The target is the UPF0728 protein v1g117062 from Anthozoa.

Target sequence: MVKHKVTVMFGPYVSCGILQYKTARLEGLQELLLSDGHSVEFEKTEDRDDVELVVHGEIVFRCKIQDLQYGGDGKLDPTCHRALEAVQKAY

Starting nanobody, numbered sequentially along the chain: QVQLQESGGGLVQPGGSLRLSCAASGSSFSKLDLGWYRQAPGKQRELVAAISTLGFPDYADSVKGRFTISRDNAKNTVYLQMNSLKPEDTAVYYCTADDERYDEEYWGQGTQVTVSS

All structures and outcomes are computed rather than measured, and each change in binding reflects how a structure prediction model rates that variant's interface.

The first variant, Glu100Tyr in CDR3, is expected to be a weaker binder than the starting design. The original glutamate hydrogen bonds to the target's Tyr13, Ser15 and Tyr70 and rests against both tyrosines. With tyrosine in its place, the model cannot place the nanobody reliably. A bulky ring is probably a poor substitute for a carboxylate that accepts hydrogen bonds from surrounding hydroxyls.

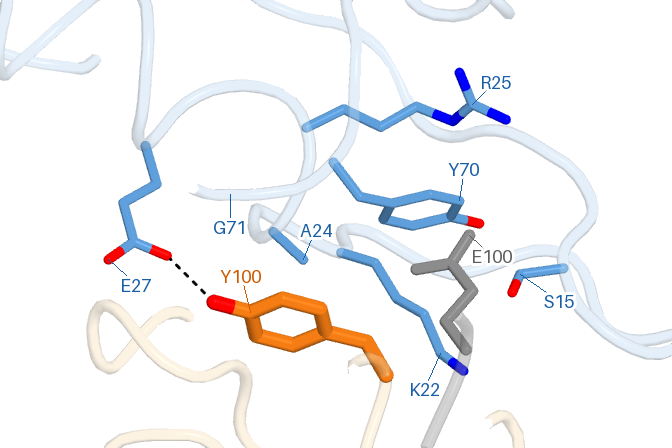
Glu100Tyr near the target's Ser15, Lys22 and Tyr70, with the old side chain in gray, the new one in orange and target residues in blue. Throughout, dashed lines are the polar contacts of just the one model drawn; the text counts only contacts that most of the models share.

Glu100Phe, at the same position, is expected to hurt badly. Phenylalanine can make none of the glutamate's side-chain hydrogen bonds, and again no dependable binding mode emerges. The site seems to need polar partners more than aromatic surface.

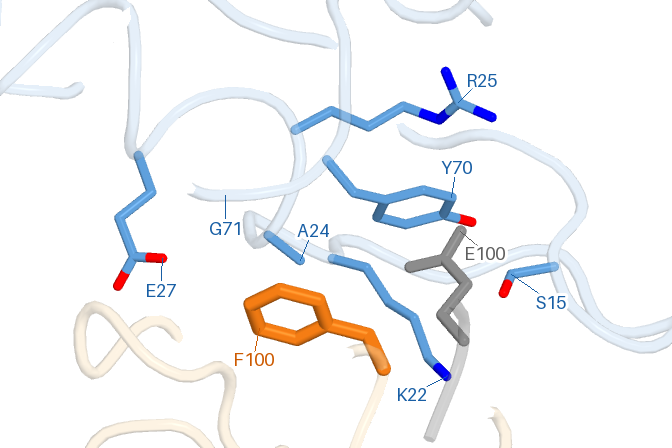
Glu100Phe with the target's Ser15, Lys22, Ala24 and Tyr70.

In CDR2, Thr53Ser makes the nanobody much less likely to bind, by the model. Threonine hydrogen bonds to the target's Thr23 and Glu27 and to the backbone of Ala24. Serine keeps the hydroxyl, yet the complex becomes uncertain. The missing methyl group may help hold that hydroxyl in position, though no reliable structure is available to confirm this.

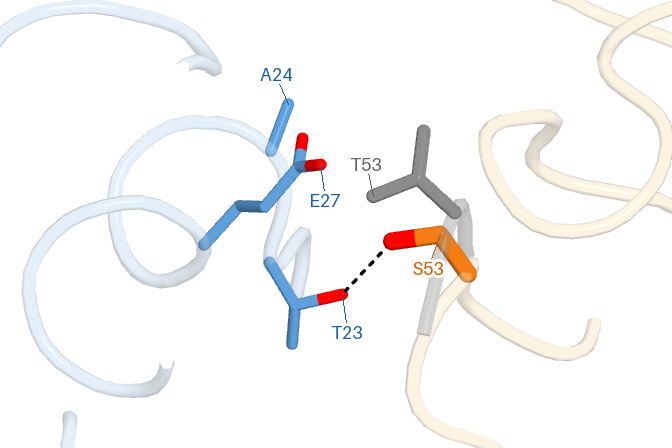
Thr53Ser beside the target's Thr23, Ala24 and Glu27.

A much weaker binder is also expected from Thr53Asp, which likewise leaves the nanobody's placement unresolved. Aspartate cannot donate a hydrogen bond as threonine does, and it would bring a negative charge near the target's Glu27, both plausible liabilities.

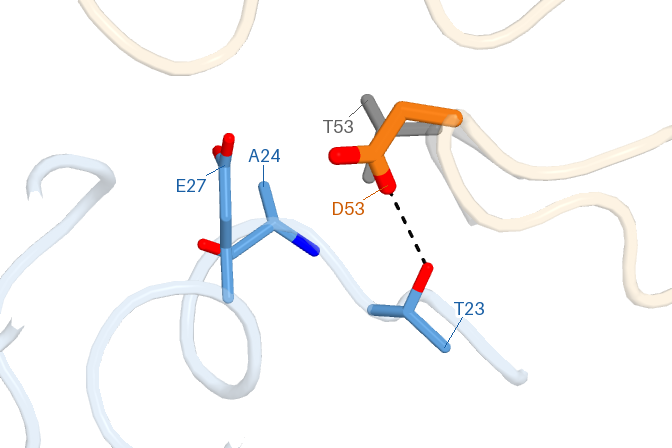
Thr53Asp with the target's Thr23, Ala24 and Glu27.

The CDR3 swap Arg101Lys leaves predicted binding about where it was. Lysine lies against the target's Tyr70 just as arginine does, suggesting that the guanidinium group adds nothing special. Arginine is retained.

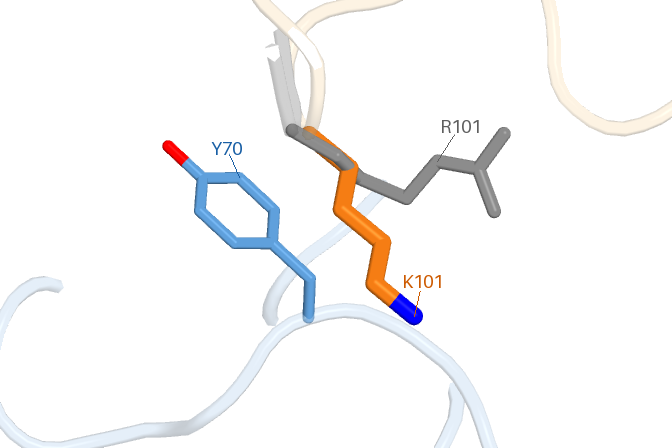
Arg101Lys next to the target's Tyr70.

Arg101Met is expected to make little difference too. Methionine preserves the contact with the target's Tyr70 without any charge, so a long, flexible side chain appears to be enough. The starting sequence remains the working design.

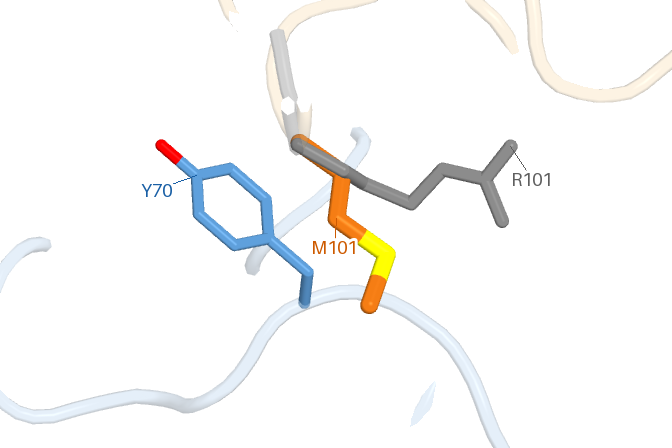
Arg101Met and the target's Tyr70.

With Asp58Glu in CDR2, the nanobody is about as likely to bind as before, by the model. Aspartate forms a salt bridge with the target's Lys44, whereas the longer glutamate touches Tyr21 and hydrogen bonds to its backbone. The binder's Phe56 also loses contact with Lys44. Gains and losses may simply cancel, and the swap is not kept.

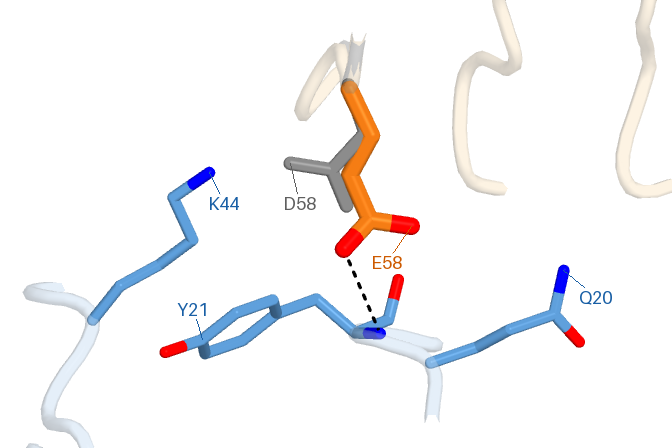
Asp58Glu among the target's Gln20, Tyr21 and Lys44.

The CDR2 pair Ala50His/Leu54Phe is expected to give a much stronger binder. Alanine has no consistent contact with the target, but histidine reaches its Gln20. Phenylalanine keeps the leucine's backbone hydrogen bond to the target's Thr23 and its packing on Thr23 and Phe42, and extends to Leu26, Glu27 and Gln30 on a helix. The binder's Asp58 loses its salt bridge with Lys44. Broader packing plausibly explains the gain, although this variant cannot divide the credit between the swaps. Both enter the working design.

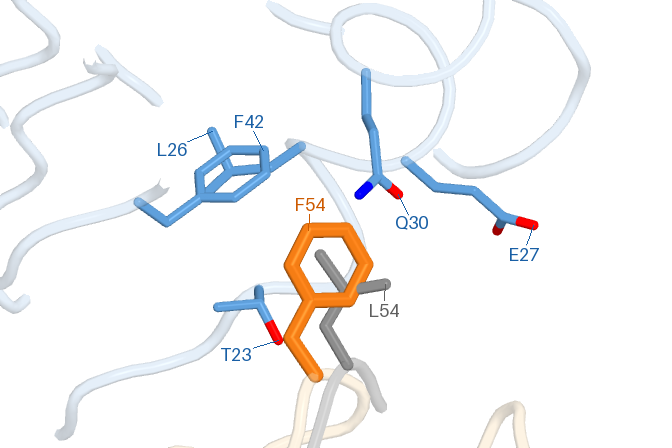
Leu54Phe with the target's Thr23, Leu26, Glu27, Gln30 and Phe42.

On this background, Ser52His/Glu100Tyr, spanning CDR2 and CDR3, is expected to hurt severely. Serine touches and hydrogen bonds to the target's Thr23, while glutamate bonds to Tyr13 and Tyr70. With rings at both positions, the model settles on no convincing complex. Glu100Tyr is already unfavorable alone in the starting design, so the histidine's share is unknown.

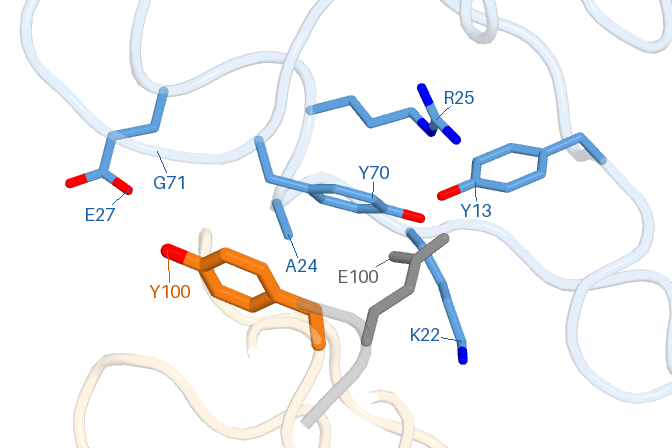
Glu100Tyr near the target's Tyr13, Lys22 and Tyr70, with the variant laid onto the earlier design's pose.

His50Thr is expected neither to help nor to hurt appreciably. Histidine sits against the target's Gln20, which threonine only grazes. That this contact can fade at so little cost suggests that Phe54 supplies most of the earlier pair's benefit. The working design keeps histidine.

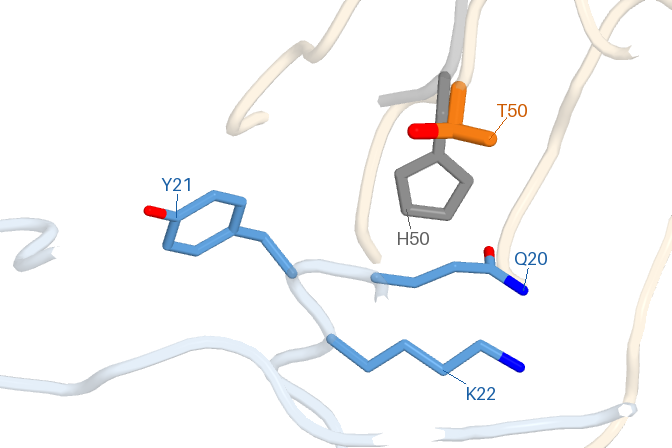
His50Thr alongside the target's Gln20, Tyr21 and Lys22.

By the model, Thr53Met/Glu100His is far less likely to bind. Methionine removes the hydroxyl that bonds to the target's Thr23 and the Ala24 backbone, and histidine replaces the carboxylate that engages Tyr13 and Tyr70. No trustworthy arrangement is found. Since both positions are sensitive on their own, either swap could be responsible.

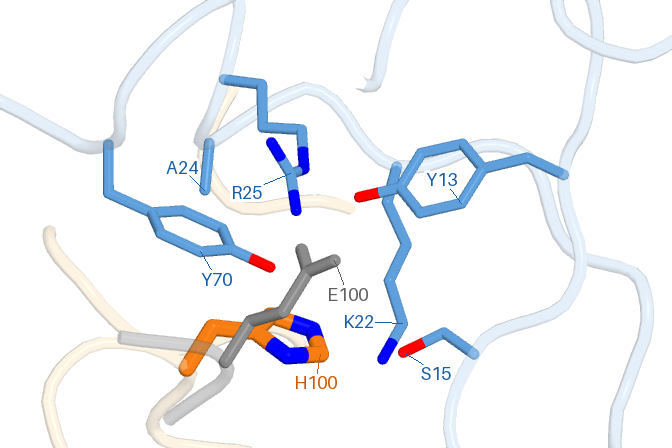
Glu100His near the target's Tyr13, Ser15 and Tyr70, with the variant superimposed on the earlier design's pose.

Thr53Phe is expected to be a far weaker binder. The ring finds a place against the target's Thr23, Ala24 and Glu27, but the threonine's hydrogen bonds disappear. Elsewhere, the binder's Glu100 gains contact with Ala24, and its Asp33 in CDR1 comes away from Lys22. Packing apparently cannot replace these bonds, and the serine result suggests that threonine's branched shape matters along with its hydroxyl.

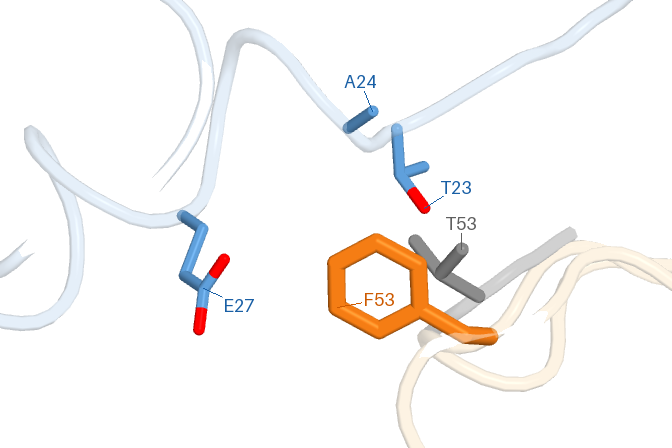
Thr53Phe with the target's Thr23, Ala24 and Glu27.

Asp58Tyr/Asp103His, in CDR2 and CDR3 respectively, is expected to hurt considerably. Position 58 exchanges packing on the target's Tyr21 for a glancing touch on Leu19, and position 103 trades a faint contact with Cys16 for an equally faint one with Tyr70. The binder's His50 gains a hydrogen bond to Gln20 and contact with Lys22. These modest shifts do not explain so large a drop, and neither swap can be singled out.

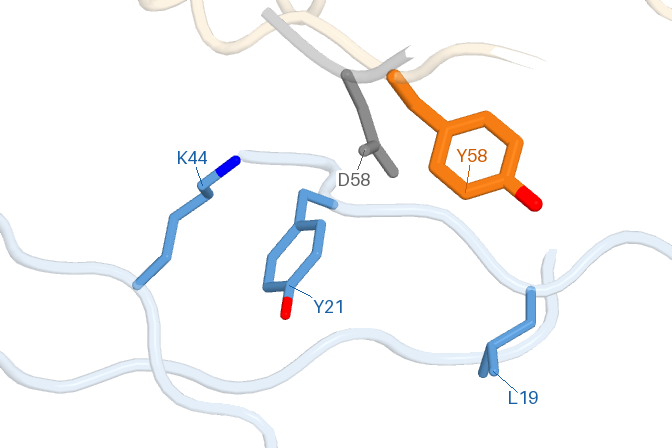
Asp58Tyr near the target's Leu19, Tyr21 and Lys44.

Asp98Leu in CDR3 is expected to help. It gives up a salt bridge with the target's Lys22 and instead packs against Cys16 and Ile18. The binder's Asp58 recovers its salt bridge with Lys44, while Glu100 gains packing on Ser15 and Lys22 but loses its hydrogen bond to Tyr70. Covering a nonpolar patch is probably worth more here than the ion pair, whose partners must shed water to meet. Leu98 joins the working design.

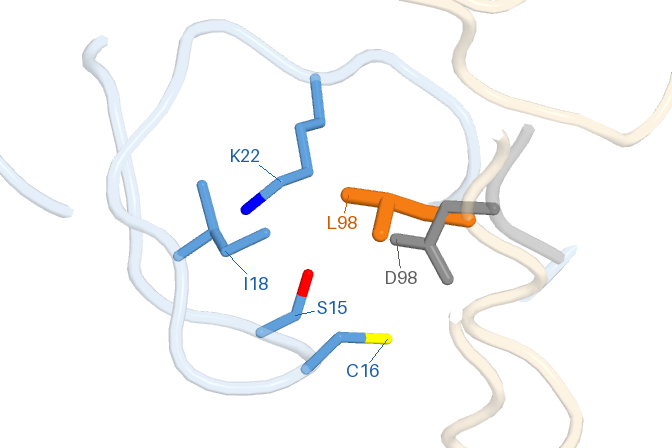
Asp98Leu among the target's Ser15, Cys16, Ile18 and Lys22.

Phe56His in CDR2 leaves the nanobody far less likely to bind, by the model. Phenylalanine lies against the target's Phe10, Thr23 and Phe42, whereas the histidine variant has no well-defined position on the target. A polar ring is presumably ill suited to this largely hydrophobic surface.

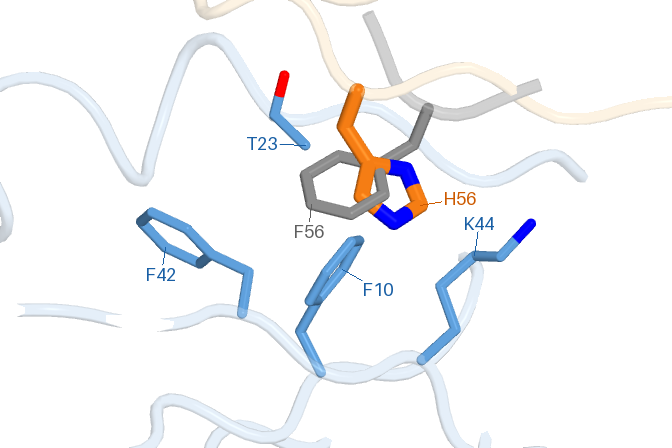
Phe56His with the target's Phe10, Thr23, Phe42 and Lys44.

Phe54His is expected to yield a much weaker binder. Histidine still touches the target's Thr23 and Glu27 and hydrogen bonds to Thr23, but phenylalanine's contacts with Leu26, Gln30 and Phe42 are gone. The binder's neighboring Thr53 also loses hydrogen bonds to Thr23 and Ala24. New contacts from the binder's Phe56, Asp58 and Asp103 do not compensate. A large nonpolar ring at position 54 seems both to cover the target and to steady the loop.

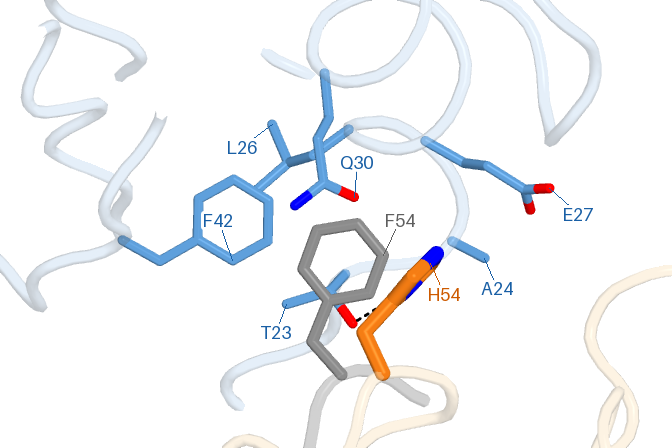
Phe54His beside the target's Thr23, Leu26, Glu27, Gln30 and Phe42.

A large setback is expected from Leu98Arg. Arginine keeps the leucine's contact with the target's Cys16, loses Ile18, and brings a positive charge close to Lys22. The binder's Asp33 and Glu100 both stop packing on that lysine, and the Asp58 salt bridge breaks, although Phe56 regains Lys44 and Glu100 bonds to Tyr70 again. Charge repulsion and poorer nonpolar coverage are the likely causes.

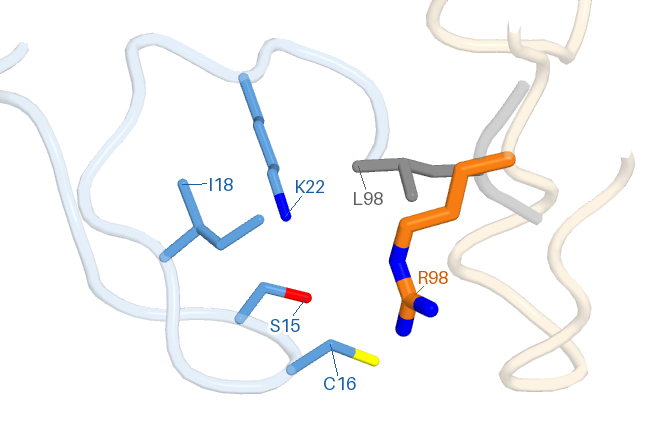
Leu98Arg with the target's Cys16, Ile18 and Lys22.

Phe56Ile is expected to be a stronger binder. Isoleucine maintains the packing on the target's Phe10 and Phe42 and touches Lys44 in place of Thr23. The binder's His50 gains a hydrogen bond to the backbone of Tyr21, and Asp58 now touches and bonds to Gln20. Read with the histidine result, this suggests that position 56 needs hydrophobicity rather than a ring, and that a smaller, branched side chain lets CDR2 settle more closely. The swap is kept.

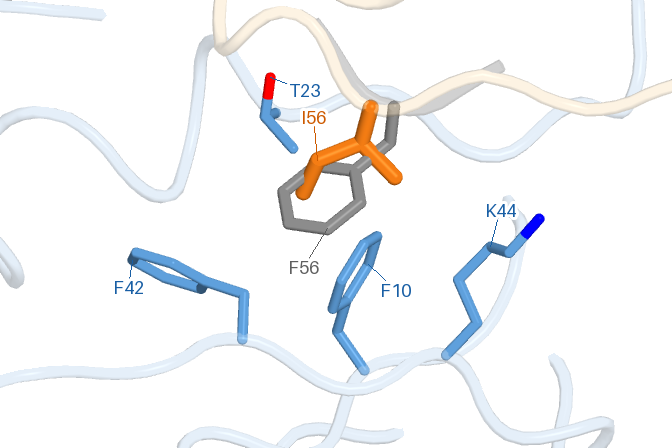
Phe56Ile with the target's Phe10, Thr23, Phe42 and Lys44.

The best design overall is therefore Ala50His/Leu54Phe/Phe56Ile/Asp98Leu. Its interface is modelled with confidence, and it is expected to be a much stronger binder than the starting nanobody.

Final sequence: QVQLQESGGGLVQPGGSLRLSCAASGSSFSKLDLGWYRQAPGKQRELVAHISTFGIPDYADSVKGRFTISRDNAKNTVYLQMNSLKPEDTAVYYCTALDERYDEEYWGQGTQVTVSS

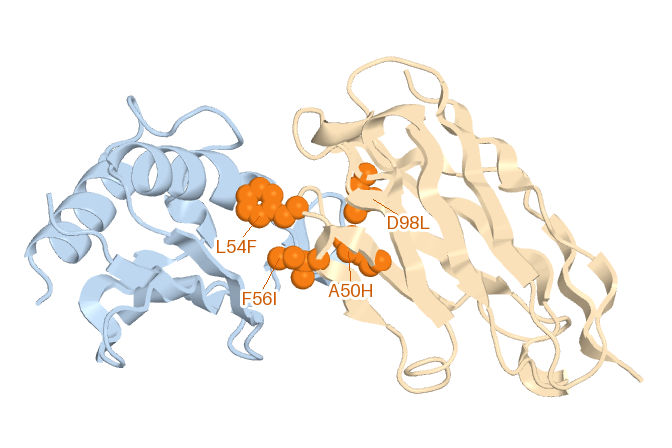
The whole final complex, with the target in pale blue, the binder in pale orange and the side chains that differ from the start as orange spheres.

For this target, the predictions favor hydrophobic packing around precise polar anchors. The binder's position 54 is best served by phenylalanine, reaching from the target's Phe42 to Leu26 and Gln30, position 56 by isoleucine against Phe10 and Phe42, and position 98 by leucine on Cys16 and Ile18. The anchors are the binder's Thr53, bonded to the target's Thr23 and Ala24, and its Glu100, bonded to Tyr13, Ser15 and Tyr70. The binder's Ser52 on Thr23 and its Lys31, which forms a salt bridge with Glu27, also persist, though neither is tested alone.

There is more freedom at the binder's position 101, which takes arginine, lysine or methionine, at 50, which takes histidine or threonine, and at 58, which takes either acidic residue. The predictions argue against histidine at 54 or 56, a positive charge at 98 beside the target's Lys22, aromatic rings in place of Glu100, and replacing Thr53, even with serine.